Interviewer: The starting design is an 89-residue helical minibinder, and its target is the protein component of ribonuclease P from Clostridia.

The target sequence is: MQRLKKSIDFKKVYNNKKSIANRHLVFYTLKTENESRIGFSISKKVGNAVIRNKIKRRLREISRLNAYQIKDGYDIICIVRVYAKDIDYNTLNNSFLHLVKKAGLFLGDDYKNGKDNDGNS

The binder starts as: NRKEDIEYLRKALNAENIEEYASSEDEGYDRFDEAVDILYELLNEEDKGKFLKEYDKLLDEFIKADKKRRKEIAKEQVKFAKKFLKKIE

This is the structural model for those sequences.
């Protein structure tokens, strides 16, 4: 999954004001005409730079490995909540996928009927 | 672009910046973090998995460590990143 990097792109997603949360994460989403992109935001309240770096790297790996089952055409900001500070990789992965599904971004929901969702885009 | 990224990594993964990287509160750590991100993206799938697993252990040690020990762990993080940089040079 490509990275959302530019501050103006973050502002566009935030200004859409469409968000959803679970215990560990918040997604802000914006539907676009482009390949899906994900950006991460981790407040200093979650931890110091090393703690934030660790969580960010885990989420980059999690998003990379799960990209095949996430809908295309969205800009996503993934905000890390304080409660994610001490959870292990598997719990973070499950929390990420839970929020993907809760946000309606999981391809498995559409693919469940055997439909090939994206050969062409 | 790959050649430019590798050249950047050689300069960014520099032991002379360890104290700045170990502060965990400064923009200097952001520079180290950006370098590690670039390195990770250049690794093949197998090495991405190995890198994360081993680097995560170093981060766990860093989180538990006092300030004095953190400087030593930062040196290990730089050495570890350089080990993987050699795989893609």
């Amino acid at each position: 999954m490509q990275r959302l990097k530019k501050s103006i792109d973050f502002k566009k997603v935030y200004n859409n004001k469409k968000s959803i949360a679970n215990r560990h994460l918040v997604f802000y989403t914006l539907k676009t005409e482009n390949e899906s992109r994900i950006g991460f935001s981790i407040s200093k309240k979650v931890g110091n730079a090393v703690i934030r770096n660790k969580i960010k790297r885990r989420l980059r790996e999690i998003s990379r490995l799960n990209a095949y089952q996430i809908k295309d055409g969205y800009d996503i900001i993934c905000i890390v909540r304080v409660y994610a500070k001490d959870i292990d990789y598997n719990t973070l992965n499950n929390s990420f996928l839970h929020l993907v599904k809760k946000a309606g971004l999981f391809l498995g929901d559409d693919y469940k009927n055997g439909k090939d969702n994206d050969g062409n885009s | 672009n790959r050649k430019e990224d590798i050249e950047y990594l050689r300069k960014a993964l520099n032991a002379e910046n360890i104290e700045e990287y170990a502060s965990s509160e400064d923009e200097g750590y952001d520079r180290f973090d950006e370098a590690v991100d670039i390195l990770y993206e250049l690794l093949n799938e197998e090495d991405k998995g190995k890198f994360l697993k081993e680097y995560d252990k170093l981060l766990d040690e860093f989180i538990k460590a006092d300030k004095k020990r953190r400087k030593e762990i930062a040196k290990e993080q730089v050495k570890f990143a350089k080990k993987f940089l050699k795989k893609i040079e």

How does it sit on the target?

Designer: It has no reliable predicted placement. All the structures and effects we discuss come from computation, not from experiment.

Interviewer: Would you expect Y40R, in the binder's third helix, to loosen its hold?

Designer: Tyr40 has no contacts I can trust at this stage. Yes, the predicted hold loosens. The mutant has no settled placement either, so contacts cannot explain why. Tyrosine stays.

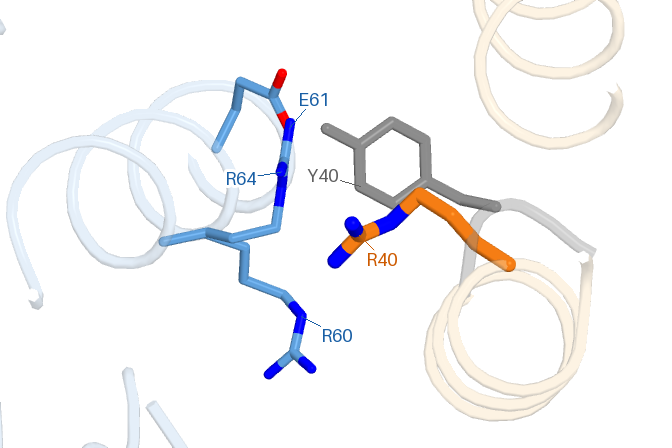
Y40R beside target Arg60, Glu61 and Arg64, with the old side chain gray, the new one orange and target residues blue. These views use one predicted model apiece and draw its polar contacts as dashes; only those that persist from model to model count as bonds in the text.

Interviewer: Does the D60Y mutant hold on more tightly?

Designer: The binder's Asp60, in helix 4, likewise has no dependable partners. Seemingly not; the modelled grip loosens. Placement remains uncertain with tyrosine, leaving the cause unclear, and the starting sequence is still the working design.

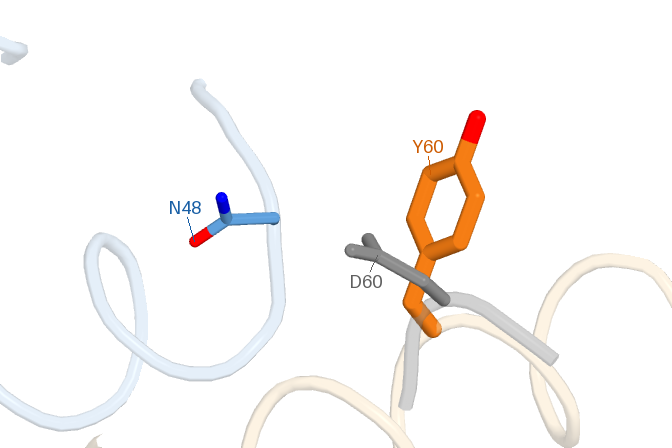
D60Y near target Asn48, with the two binders superimposed.

Interviewer: What would you expect F62W to do to the strength of binding?

Designer: Phe62 is also in the binder's fourth helix, with no assignable contacts. The mutation is predicted to strengthen binding greatly. The binder now takes a definite position, with Trp62 resting against target Val50. The larger ring plausibly covers more of that hydrophobic side chain and helps anchor the complex. This mutant becomes the working design.

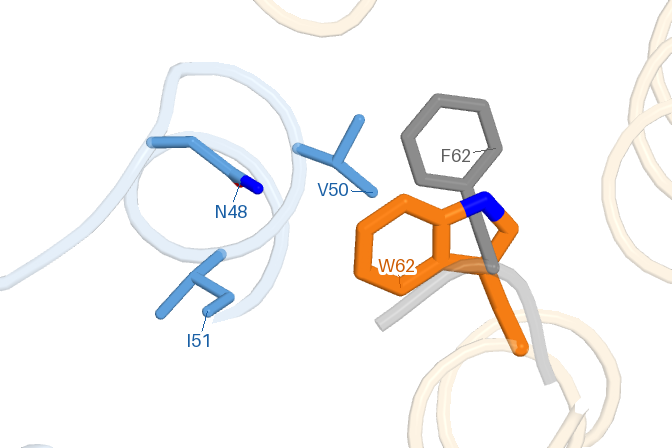
F62W with target Asn48, Val50 and Ile51.

Interviewer: What is the expected effect of E20K?

Designer: Glu20, in binder helix 2, makes no lasting contact with the target. The mutation is expected to diminish binding sharply. The placement becomes uncertain again, which no direct contact explains. Swapping a negative charge for a positive one may reduce attraction to this very basic target, or disturb the binder's own fold. Glu20 stays.

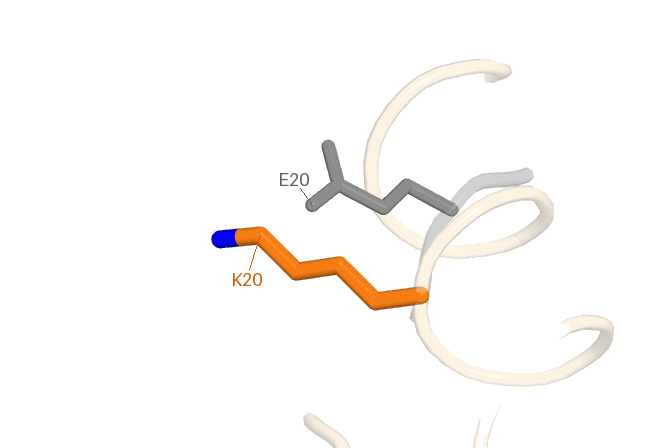
E20K with the two binders superimposed and no target residue near enough to draw.

Interviewer: What is the net effect when the working design takes D37L?

Designer: Asp37, in binder helix 3, forms salt bridges with target Lys56, Arg57 and Arg60. The prediction is a large net loss in binding. The mutant no longer docks convincingly, probably because leucine, though similar in shape, offers that positive cluster no charge to pair with. It is dropped.

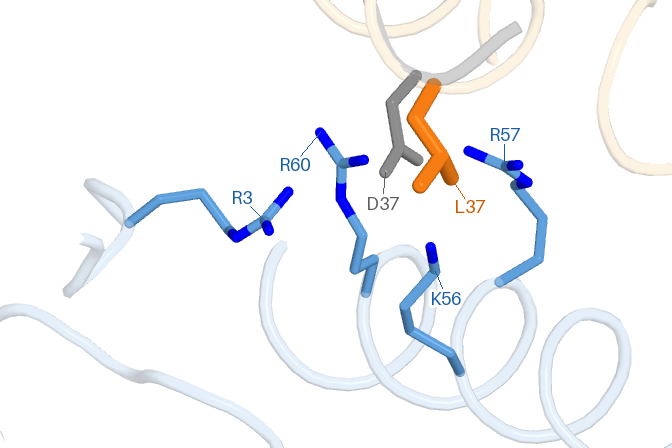
D37L, superimposed, with target Arg3, Lys56, Arg57 and Arg60.

Interviewer: How would you characterise the impact of E25N on the bound state?

Designer: Glu25 lies in a binder loop. It leans on target Asn48 and hydrogen-bonds to it, while its backbone bonds to that of target Ala49. The modelled bound state is destabilised. Asn25 keeps no consistent contact, so perhaps the shorter, neutral side chain cannot hold the loop close enough for the backbones to pair. Glutamate is kept.

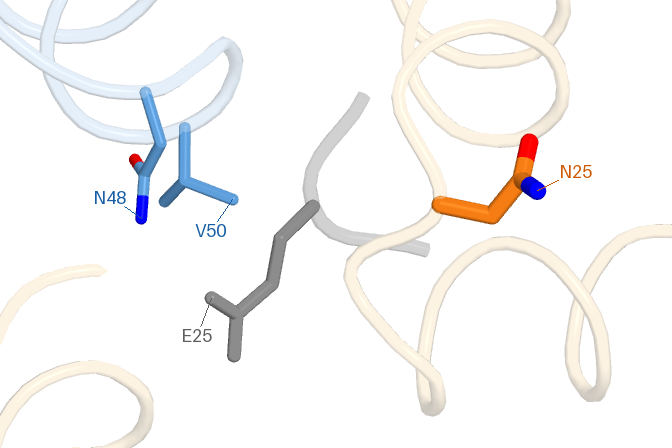
E25N with target Asn48 and Val50.

Interviewer: Would you expect D37I to loosen the hold?

Designer: This again replaces the binder aspartate that bridges to target Lys56, Arg57 and Arg60. Yes, the predicted hold loosens drastically, and the placement becomes unreliable. Leucine and isoleucine branch differently yet fare alike, which points to the missing carboxylate as the cause. Asp37 remains.

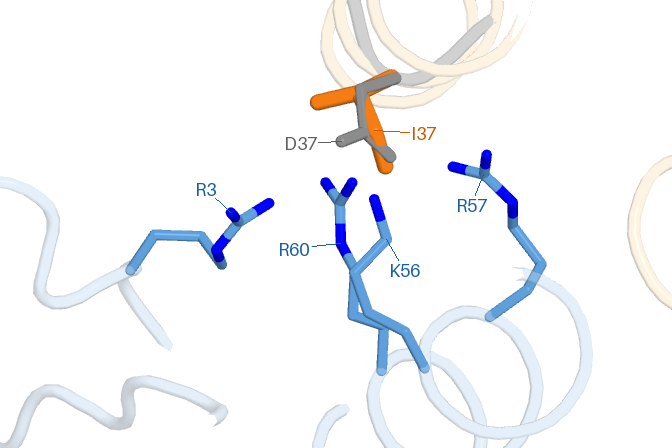
D37I, superimposed, with target Arg3, Lys56, Arg57 and Arg60.

Interviewer: Does the L52F mutant grip the target more tightly?

Designer: Leu52, in binder helix 4, lies against target Arg57 and Glu61. Seemingly yes, and by a wide predicted margin. Phe52 keeps those partners and also reaches target Arg58 and Tyr89. Charged side chains have hydrocarbon stems, and a flat ring probably fits well among them while meeting the tyrosine. L52F joins F62W in the working design.

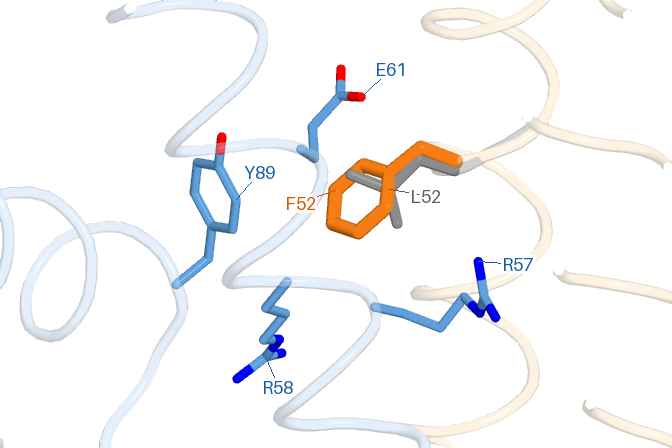
L52F with target Arg57, Arg58, Glu61 and Tyr89.

Interviewer: What would F52M do to binding, if anything?

Designer: The binder's Phe52 touches target Arg57, Arg58, Glu61 and Tyr89. Methionine is predicted to weaken binding greatly. It keeps the arginines and the glutamate but misses Tyr89. Being hydrophobic is apparently not enough, and a flexible chain may substitute poorly for a broad, rigid ring. Phe52 stays.

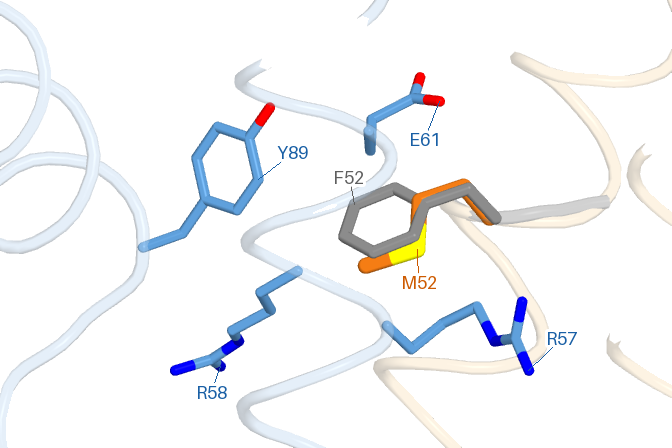
F52M with target Arg57, Arg58, Glu61 and Tyr89.

Interviewer: What effect is expected from L59D?

Designer: Leu59, in binder helix 4, rests on target Lys54. The mutation is expected to have essentially no effect. Asp59 still touches Lys54 and adds a salt bridge to target Arg57, which also gains a hydrogen bond from binder Tyr29. However, binder Asp37 loses both its packing and its salt bridge with that arginine. Arg57 seems simply to trade partners, and the working design keeps leucine.

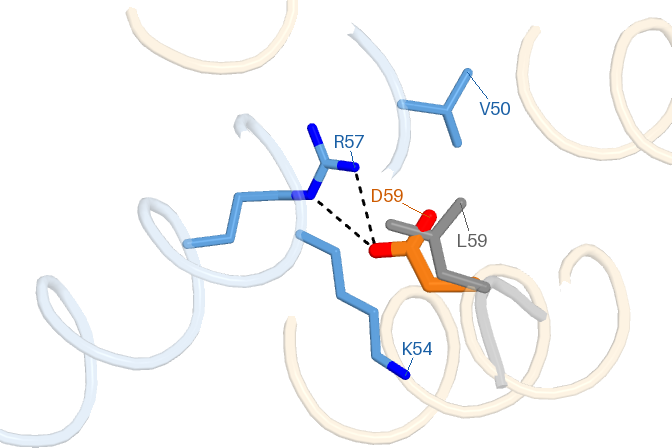
L59D with target Val50, Lys54 and Arg57.

Interviewer: What is the net effect of F52W?

Designer: The binder's phenylalanine spans target Arg57, Arg58, Glu61 and Tyr89. The computed result is a large net loss in binding. Trp52 meets Glu61 and Tyr89 but leaves the arginines, suggesting that the bulkier ring cannot settle into the same space. It is not carried forward.

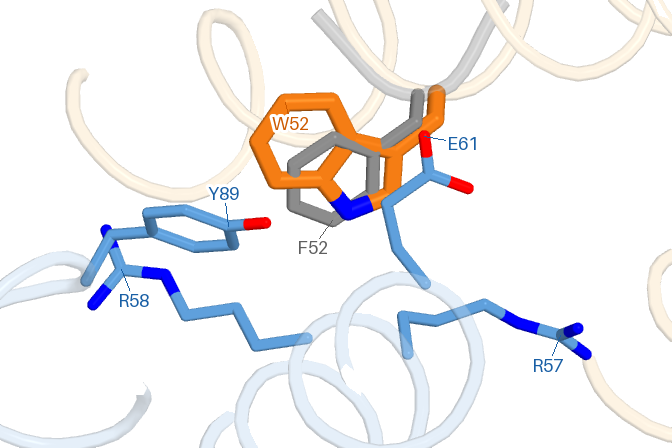
F52W with target Arg57, Arg58, Glu61 and Tyr89.

Interviewer: How does F52R affect the bound state?

Designer: It replaces the same ring, with the same partners, and the predicted bound state is strongly destabilised. Arg52 touches target Glu61 and Tyr89 and forms a salt bridge with Glu61, but loses Arg57 and Arg58, which may repel it. Elsewhere, binder Trp62 picks up target Asn48, while binder Asp30 loses its bridge to target Arg52, and binder Tyr40 and Lys48 let go of target Arg64. The new salt bridge apparently cannot repay all that, so Phe52 stays.

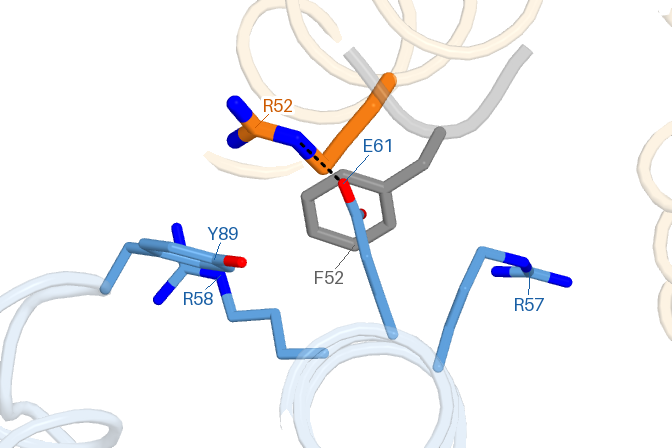
F52R with target Arg57, Arg58, Glu61 and Tyr89.

Interviewer: Would you expect D30F to loosen the hold?

Designer: Asp30, in binder helix 3, has a salt bridge to target Arg52 and a hydrogen bond to target Asn53. Yes, the modelled hold loosens. Phe30 finds no regular partner. Binder Asp33 gains a hydrogen bond to Asn53, but binder Glu25 loses its bond to target Asn48, and binder Asp37 its packing against target Arg57. The ring seems to give up polar pairing without finding a surface to cover. Aspartate is retained.

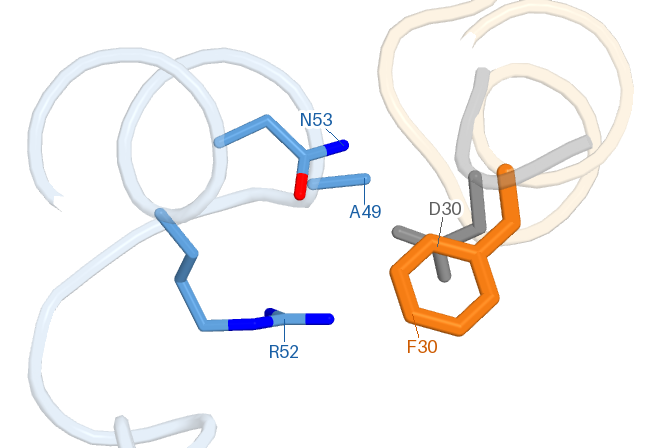
D30F with target Ala49, Arg52 and Asn53.

Interviewer: Does the S24M mutant hold on more tightly?

Designer: Ser24, in the binder's loop, only grazes target Val50. Seemingly not; the predicted grip loosens. Met24 makes no stable contact, and neighbouring Glu25 loses its hydrogen bonds to target Asn48 and Ala49. Binder Asp37 also stops packing against target Arg57, although binder Asp26 now touches Ala49 and binder Asp33 bonds to target Asn53. The longer side chain may shift the loop out of position. Serine stays.

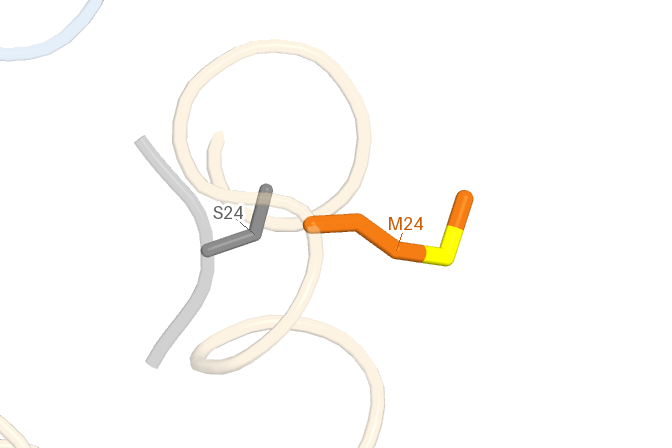
S24M with the two binders superimposed and no target residue near enough to draw.

Interviewer: What would you expect I88V to do to binding?

Designer: Ile88, in binder helix 5, has no persistent contact with the target. Probably nothing, going by the prediction. Valine makes none either, so trimming a carbon away from the interface seems to matter little. The working design is unchanged.

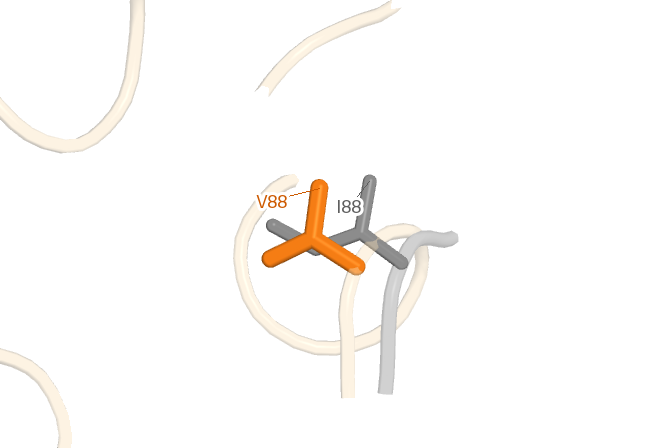
I88V, with no target residue near enough to draw.

Interviewer: What is the expected effect of E45Q?

Designer: Glu45, in binder helix 4, forms a salt bridge with target Arg64. Binding is expected to stay about the same. Gln45 still engages Arg64 through hydrogen bonds, including one involving backbone, which plausibly make up for the lost charge pair. The mutation is not adopted.

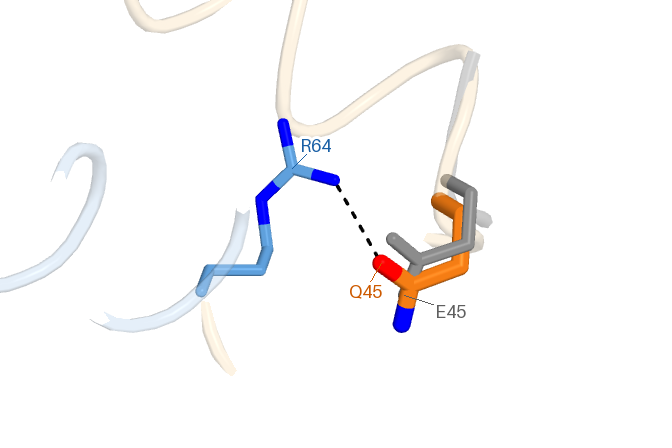
E45Q with target Arg64.

Interviewer: Which design comes out best overall?

Designer: The one carrying F62W and L52F. It is predicted to bind far better than the start, with a well-defined interface.

Its sequence is: NRKEDIEYLRKALNAENIEEYASSEDEGYDRFDEAVDILYELLNEEDKGKFFKEYDKLLDEWIKADKKRRKEIAKEQVKFAKKFLKKIE

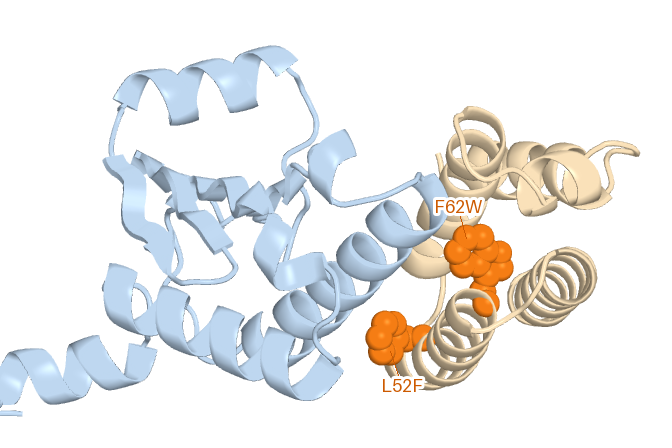
The whole final complex, with the target pale blue, the binder pale orange and the side chains from L52F and F62W as orange spheres.

Interviewer: So what does this target want from a binder?

Designer: The predictions favor an acidic face with well-fitted aromatic anchors, carried mainly on binder helices 3 and 4. Tryptophan at binder position 62 covers target Val50. At position 52, phenylalanine is the only residue tried that reaches target Arg57, Arg58, Glu61 and Tyr89 together.

Among the binder's acids, they most clearly favor Asp37, facing target Lys56, Arg57 and Arg60. They also favor Asp30 against target Arg52 and Asn53, and Glu25 holding the loop to target Asn48 and Ala49. Binder Asp33, Glu41, Asp56 and Asp60 add modelled salt bridges, and Tyr29, Tyr40 and Tyr55 add packing, though no mutant tests these in the settled complex. Positions 45 and 59 look more forgiving, accepting glutamine and aspartate respectively.

The predictions argue against hydrophobic replacements for binder Asp30 or Asp37, methionine at 24 or asparagine at 25 in the loop, and lysine at 20, even though that position lies outside the contact surface. They also suggest judging a new salt bridge by what it displaces, since it may only take a partner from another acid or cost a well-seated ring.